The target is a metal-binding protein from Pseudomonadota.

Target sequence: MKRRSFLLGIAATPILQTGPSHAAAPIHVYKNPDCGCCSAWVDHLKAAGFTVQVTESPDTSSLRKRFGMPERLAGCHTATLEGYVLEGHVPAADIKRLLAMKPQALGLAVPGMPVGSPGMEYGDRRDPYKVLLVDRTGRERVFASYPG

Starting binder: SELEEFLEELPPEDREEVREIIRAMRELVRRGEVSEEEVEELVRKFRAFFEARRRKYGREQRFSLFDNLLRKAPKDEALLELLLRVRRKFFRQ

Predicted complex (target, then binder):
């Protein structure tokens, strides 16, 4: 009987397994337990559609050094995503642009904790700051500029 | 208050000194406009605090202390503005 098989192979869902491991890799955030602003940055990332895993570490300086991010560029936390390092309060829009470009680089940095960067909102107050693209030798260039 | 709750989380030997700096800031705000010289004196107080505690307060811990003060400051816009002025000068030098 040929009736029971002629529809079966065609009716398979066309959900192409759209590449292996389709869930976007999580952003892995390493923060000091005493860092309050990091939670606000994590909320900003989640609101932009990222999955985030947080590890509290008393020694983020050692992790930053092992990742190769220069200490002069340090913020209050460090993170990794798909082989990139994300240092400090990097805006989600710039992370998305980084992933679209896939440059040969170490990652992005926002040095310090600039007022008005994501997670550092205090009313309407905004200081100017830059997002830096950092290469594997530790040299940086401007990736985005926020005039305040 | 949230600020007092944060201060209680500090080690006892640090707590009173930070509280004294905040008290000085509140008094300056209460008197009115705060001069640049007064801001520089507040910056010197924070520098002295951190230099005496260099092992406990590295770069990240200094950022964290200021962030907690800003987030937990009372709803006094003048105190918040003074904290931002002090923080800005502290990290430029």
């Amino acid at each position: 009987m040929k009736r029971r098989s002629f529809l079966l192979g065609i009716a398979a869902t066309p959900i192409l397994q759209t590449g292996p491991s389709h869930a976007a890799a999580p952003i892995h955030v390493y923060k000091n337990p005493d860092c309050g602003c990091c939670s606000a940055w994590v909320d900003h990332l989640k609101a932009a559609g990222f999955t985030v895993q947080v590890t509290e570490s008393p020694d983020t300086s050692s992790l930053r050094k092992r990742f190769g991010m220069p200490e002069r560029l340090a913020g209050c936390h460090t993170a990794t995503l798909e082989g990139y390092v994300l240092e400090g309060h990097v805006p989600a829009a710039d992370i998305k642009r980084l992933l679209a470009m896939k440059p040969q680089a170490l990652g992005l940095a926002v040095p310090g904790m600039p007022v008005g960067s994501p997670g550092m909102e205090y009313g309407d107050r905004r200081d100017p700051y830059k997002v830096l693209l950092v290469d594997r030798t530790g040299r940086e260039r401007v990736f985005a500029s926020y005039p305040g | 208050s949230e600020l007092e709750e944060f201060l209680e989380e500090l080690p006892p030997e640090d707590r009173e000194e930070v509280r004294e700096i905040i008290r000085a800031m509140r008094e300056l705000v209460r008197r009115g406009e705060v001069s640049e010289e007064e801001v520089e004196e507040l910056v010197r107080k924070f520098r002295a605090f951190f230099e005496a505690r260099r092992r406990k307060y590295g770069r990240e811990q200094r950022f964290s202390l200021f962030d907690n003060l800003l987030r937990k400051a009372p709803k006094d816009e003048a105190l918040l503005e003074l904290l931002l002025r002090v923080r800005r000068k502290f990290f430029r030098q």

Every structure and outcome below is a model's prediction, untested by experiment.

## Mutant 1: L84E + R88Y

On binder helix 5, L84 rests against the target's R125, and R88 forms a salt bridge with its D127. What do glutamate and tyrosine do in their place?

Prediction: This is a much poorer predicted binder, so the starting design remains the current lead. No reliable bound arrangement emerges. Losing either the nonpolar contact or the charge pair could be responsible.

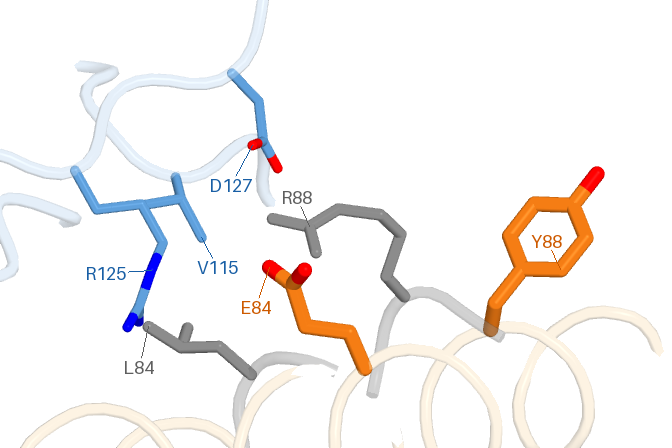
L84E + R88Y near target V115, R125 and D127, with old side chains gray, new ones orange and target residues blue. Throughout, dashed lines are the polar contacts of just the one model drawn; some don't hold up in repeat predictions, and the text doesn't count them.

## Mutant 2: E60Q + E81D

Binder E60 hydrogen-bonds to target T60 and pairs with target R64, while binder E81 pairs with target R125. What if the first loses its charge and the second gets shorter?

Prediction: Modelled binding is about the same, and neither swap is kept. Q60 gives up the salt bridge but holds T60 and bonds to the target's C76 backbone, perhaps an even trade. D81 still reaches R125.

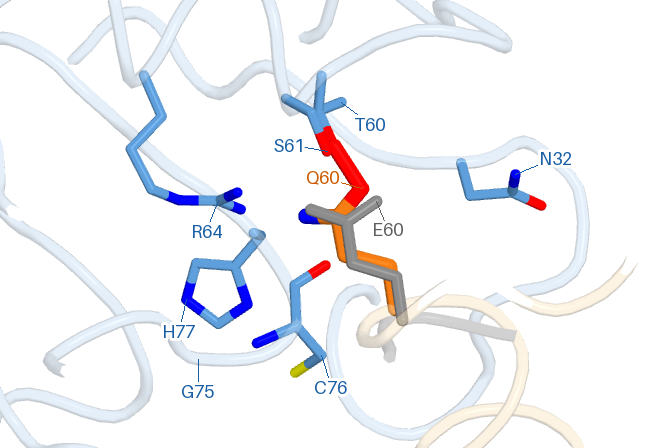
E60Q among target T60, R64 and C76.

## Mutant 3: D67I + R71N

On binder helix 4, D67 lies against target C37, hydrogen-bonding to its backbone and to target Y122. Binder R71 bonds to the target's G119 backbone. How do isoleucine and asparagine compare?

Prediction: The mutant is predicted to bind far worse and cannot be placed with confidence. Isoleucine has no hydrogen-bonding side chain and asparagine has less reach than arginine, so either may be to blame.

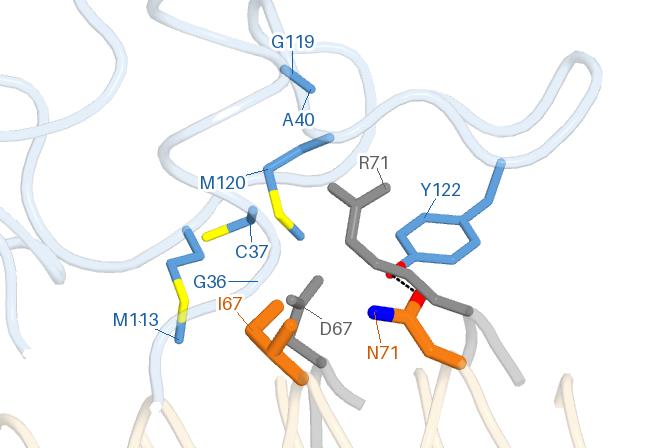
D67I + R71N beside target C37, G119 and Y122.

## Mutant 4: E77Y + R88N

The binder's E77 and R88 form salt bridges with target R125 and D127, respectively. What happens when both become neutral?

Prediction: The result is a far poorer predicted binder, with no dependable fit. The lost charge pairs are a plausible cause, though their effects cannot be separated.

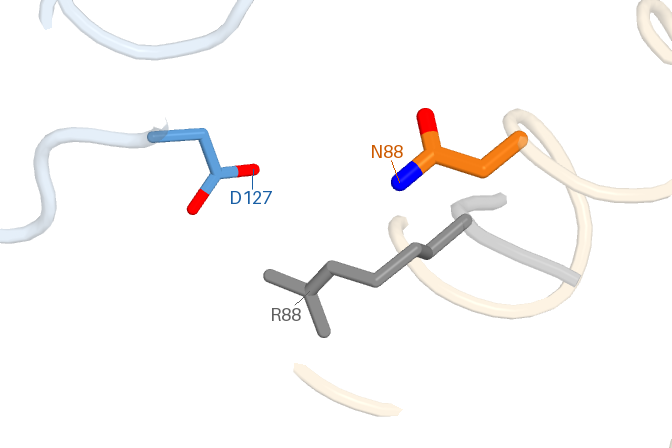
R88N next to target D127.

## Mutant 5: E60V

What if valine replaces binder E60, the polar partner of target T60 and R64?

Prediction: It is predicted to bind about as well, and the current lead stays. V60 loses both interactions and touches target N32 instead. Together with E60Q, this suggests the R64 salt bridge is dispensable.

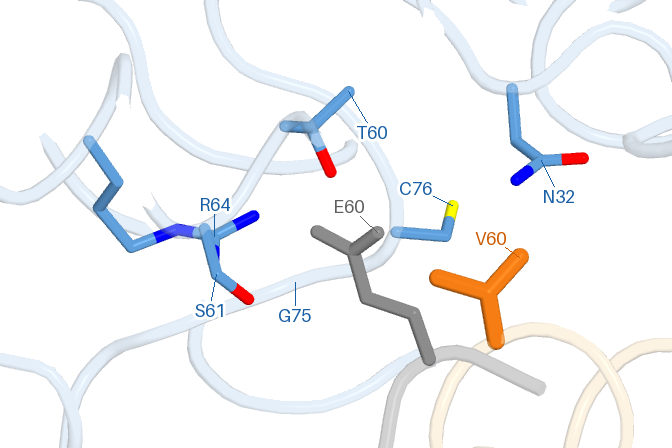
E60V near target N32, T60 and R64.

## Mutant 6: D67Q

Binder D67 bonds to the target's C37 backbone and Y122. How does glutamine, polar but longer and uncharged, fare there?

Prediction: This single swap makes a much poorer predicted binder with no convincing placement. The site probably needs aspartate's short reach, its charge, or both.

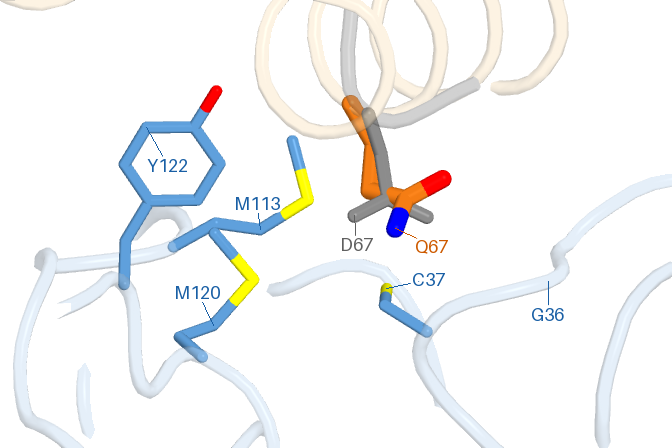
D67Q beside target G36, C37 and Y122.

## Mutant 7: E81Y

Binder E81 pairs with target R125. What does an aromatic ring do here?

Prediction: The mutant is predicted to bind much worse, and its position on the target is uncertain. Since aspartate is tolerated here, the likely trouble is the missing negative charge or the added bulk.

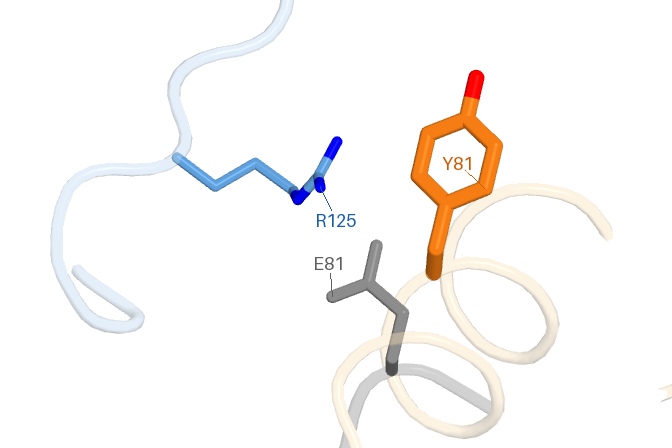
E81Y next to target R125.

## Mutant 8: F6L + F63M

Binder F6, on helix 1, has no lasting contact with the target, while F63 on helix 4 sits against target G112 and M113. What comes of replacing both rings?

Prediction: Predicted binding is essentially unchanged, so the pair is not adopted. L6 stays out of contact. M63 keeps both neighbours and adds target G75 and C76, suggesting that a flexible nonpolar chain can stand in for the ring.

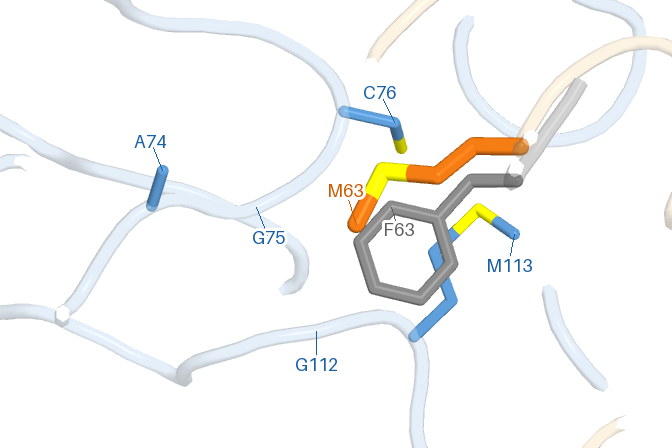
F63M among target G75, C76, G112 and M113.

## Mutant 9: D67F + L70I

Binder D67 bonds to target C37 and Y122, and binder L70 leans on that same tyrosine. What about phenylalanine and isoleucine?

Prediction: They give a far poorer predicted binder, without a trustworthy complex. Given D67Q, losing the aspartate could be enough, which leaves the effect of L70I unknown.

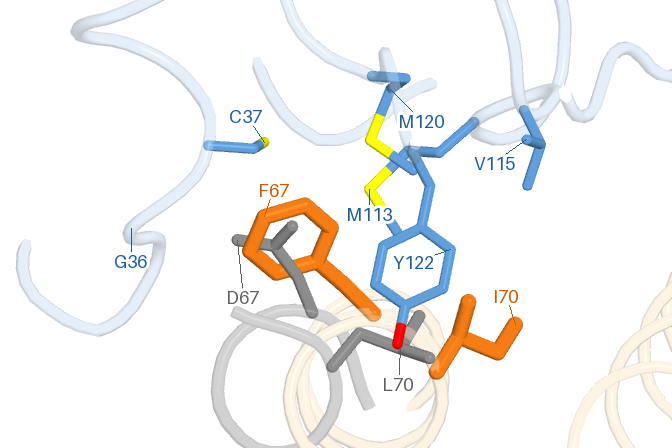
D67F + L70I near target C37, M120 and Y122.

## Mutant 10: R59D + L70V

Binder R59 hydrogen-bonds to the target's A74 backbone, and L70 touches target Y122. What follows from reversing one's charge and trimming the other?

Prediction: It is a comparable predicted binder, and the current lead holds. D59 pairs with target R64 but sits near the like-charged target E71, effects that may cancel. V70 still touches Y122. Elsewhere, binder D67 loses its bond to Y122, while binder F63, L84 and F91 pick up target A74, Y122 and G112, respectively.

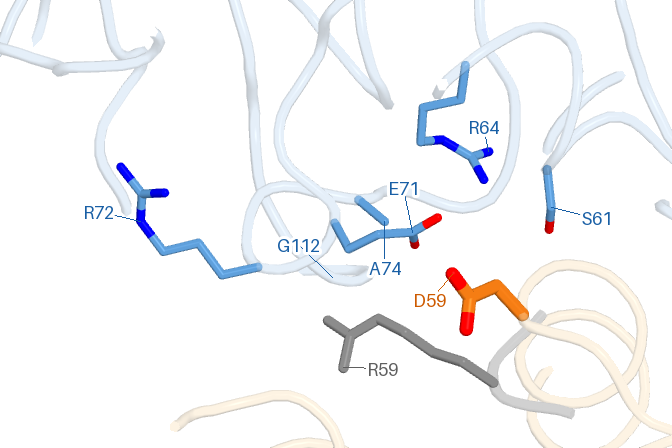
R59D among target R64, E71 and A74.

## Mutant 11: D67S + R71F

Binder D67 and R71 bond to the target backbone at C37 and G119. How do a small serine and a bulky phenylalanine perform?

Prediction: This mutant is predicted to bind far worse, with no clear way of docking. Serine may be a weak substitute for aspartate, and phenylalanine cannot supply arginine's hydrogen bond.

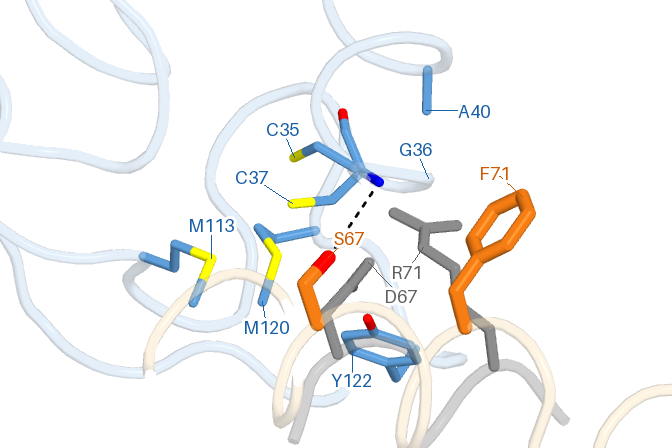
D67S + R71F beside target G36, C37 and Y122.

## Mutant 12: F63M + S64Y

Binder F63 contacts target G112 and M113, and its neighbour S64 bonds to the target's D34 backbone. What do methionine and tyrosine do together?

Prediction: The pair makes a better predicted binder and becomes the current lead. M63 touches target C76, G112 and M113. Y64 trades the D34 bond for one to the C76 backbone and lies against target N32 and C35, while binder D67 gains contact with M113. F63M made little difference alongside F6L, hinting that tyrosine fills space serine leaves empty, but the swaps may work jointly.

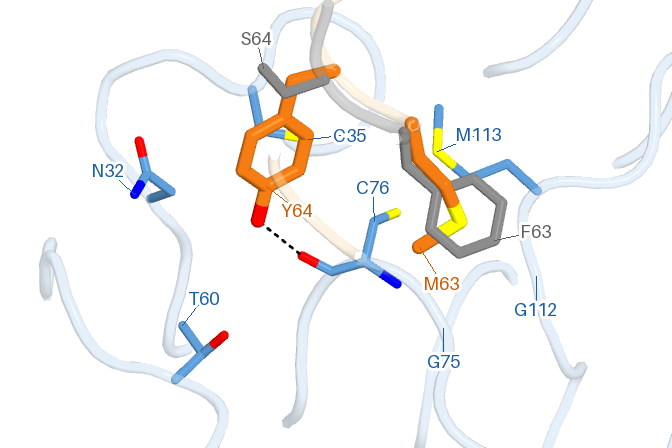
F63M + S64Y among target N32, C35, C76 and M113.

## Mutant 13: R59G + D67L

In the current lead, R59 touches and bonds to target A74, while D67 contacts target C37, M113 and Y122. What if they become glycine and leucine?

Prediction: The mutant is a much poorer predicted binder and finds no reliable seat. Leucine resembles aspartate in shape but lacks its hydrogen bonds, and glycine may also loosen the helix.

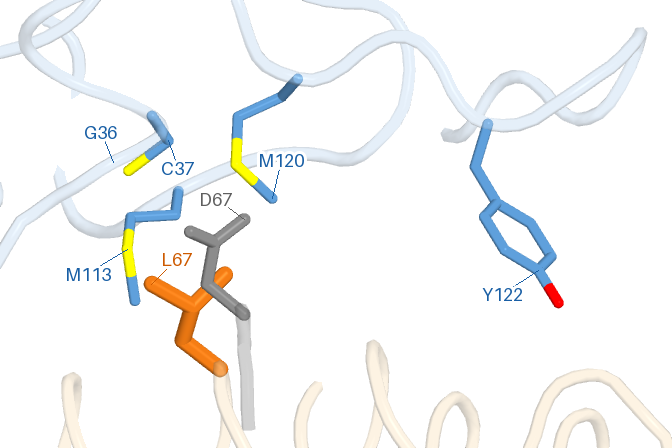
D67L near target C37, M113 and Y122.

## Mutant 14: E77F

Binder E77 pairs with target R125 in the starting design but has no persistent partner in the current lead. What does phenylalanine change?

Prediction: It is predicted to bind far worse, with no well-defined complex. The current lead's contacts do not explain this, although a negative charge near R125 may still matter.

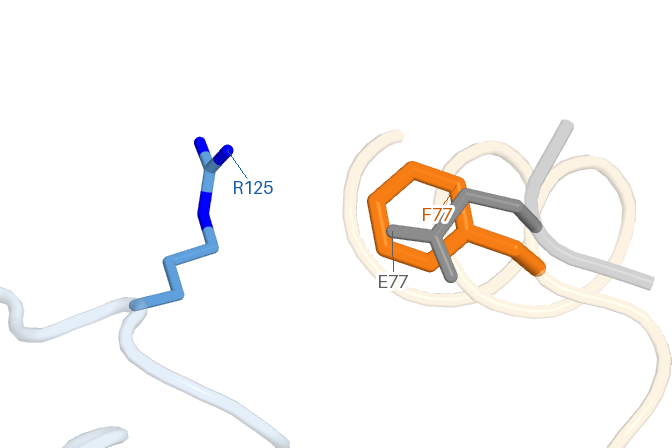
E77F near target R125.

## Mutant 15: R87Y

On helix 5, binder R87 hydrogen-bonds to the target's M113 backbone. How does tyrosine compare?

Prediction: It is predicted to bind better, and R87Y joins the current lead. Y87 keeps the bond and nestles against target M113, V115 and M120, a nonpolar patch that probably suits a ring better than a charge. Binder R88 also settles against target D127, while binder D67 loses touch with M113.

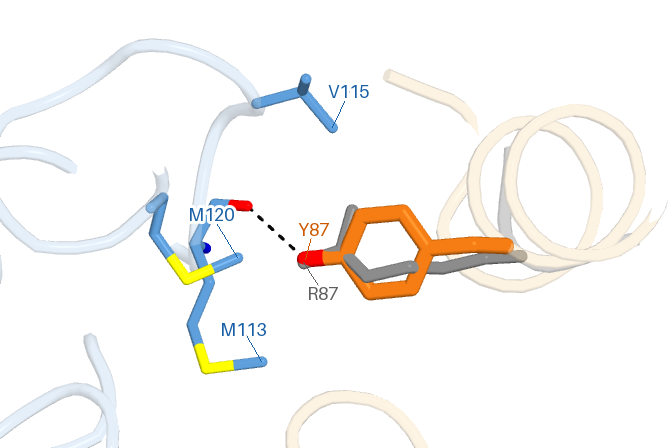
R87Y beside target M113, V115 and M120.

## Mutant 16: E51R + P74R

Neither binder E51 on helix 3 nor P74 on helix 4 consistently touches the target. What happens with arginine at both?

Prediction: This is a far better predicted binder, and both swaps are carried forward. R74 bonds to the target's E121 backbone and lies along its Y122, while R51 stays out of contact. Y122 also gains binder L80 as a neighbour and loses its bond to binder D67. The new contacts could explain the gain, but so might removing a helical proline or changing the charge at 51, and neither swap is isolated.

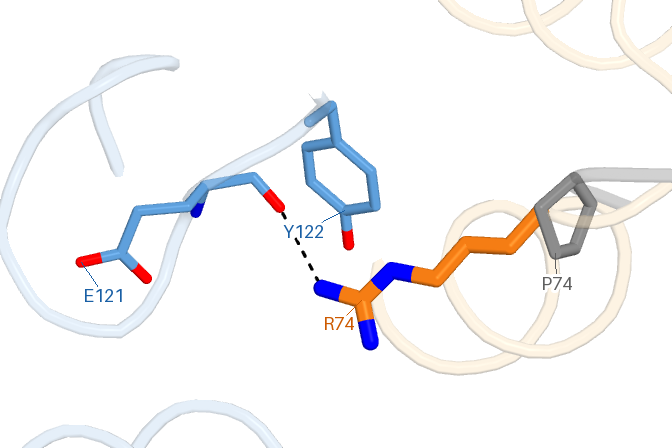
P74R next to target E121 and Y122.

## Mutant 17: L70E

Binder L70 rests on target Y122. What does a charged side chain do there?

Prediction: The mutant is predicted to bind much worse and is dropped, its placement uncertain. Valine is tolerated here alongside R59D, so the likely problem is putting a charge into a nonpolar contact.

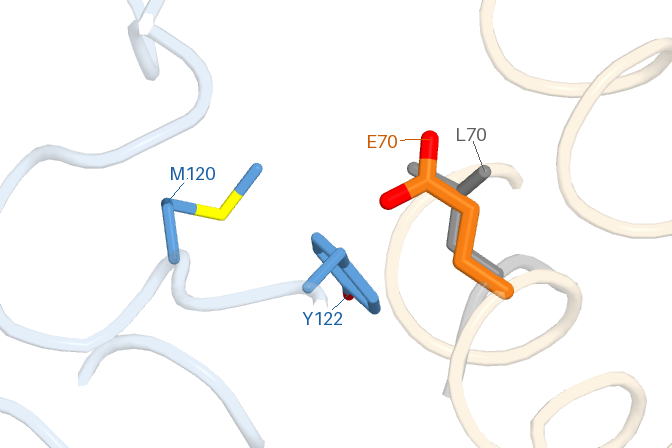
L70E, overlaid on the earlier design's pose, near target M120 and Y122.

## The final design

The best design is mutant 16, which carries E51R + F63M + S64Y + P74R + R87Y. It is predicted to bind far better than the start, with a confidently modelled interface.

Final binder: SELEEFLEELPPEDREEVREIIRAMRELVRRGEVSEEEVEELVRKFRAFFRARRRKYGREQRMYLFDNLLRKARKDEALLELLLRVYRKFFRQ

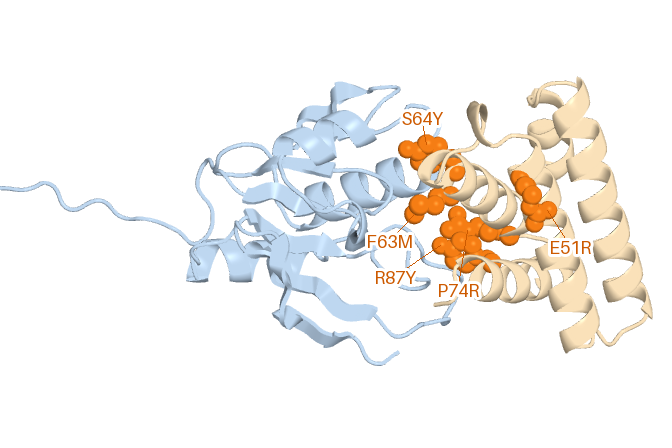
The whole final complex, with the target pale blue, the binder pale orange and side chains that differ from the start as orange spheres.

## What this target wants

The predictions favor a binder whose helices 4 and 5 combine hydrogen bonds to the target's backbone with close nonpolar packing. On helix 4, that means aspartate at 67 for the backbone of target G36 and C37, and a nonpolar residue at 70 against target Y122. The best design also uses M63 and Y64 around target C76, and R71 and R74 to reach the backbone of target G119 and E121, though their individual contributions are unresolved.

On helix 5, the predictions favor tyrosine at 87 for the target's M113, V115 and M120 patch, and acidic residues at 77 and 81 facing its R125. Binder L84 and R88 look worth keeping, on the evidence of paired swaps only. Binder positions 59 and 60 appear more forgiving.

The changes they disfavor are replacing D67, placing an acid at 70, and trading the acids at 77 or 81 for aromatic rings.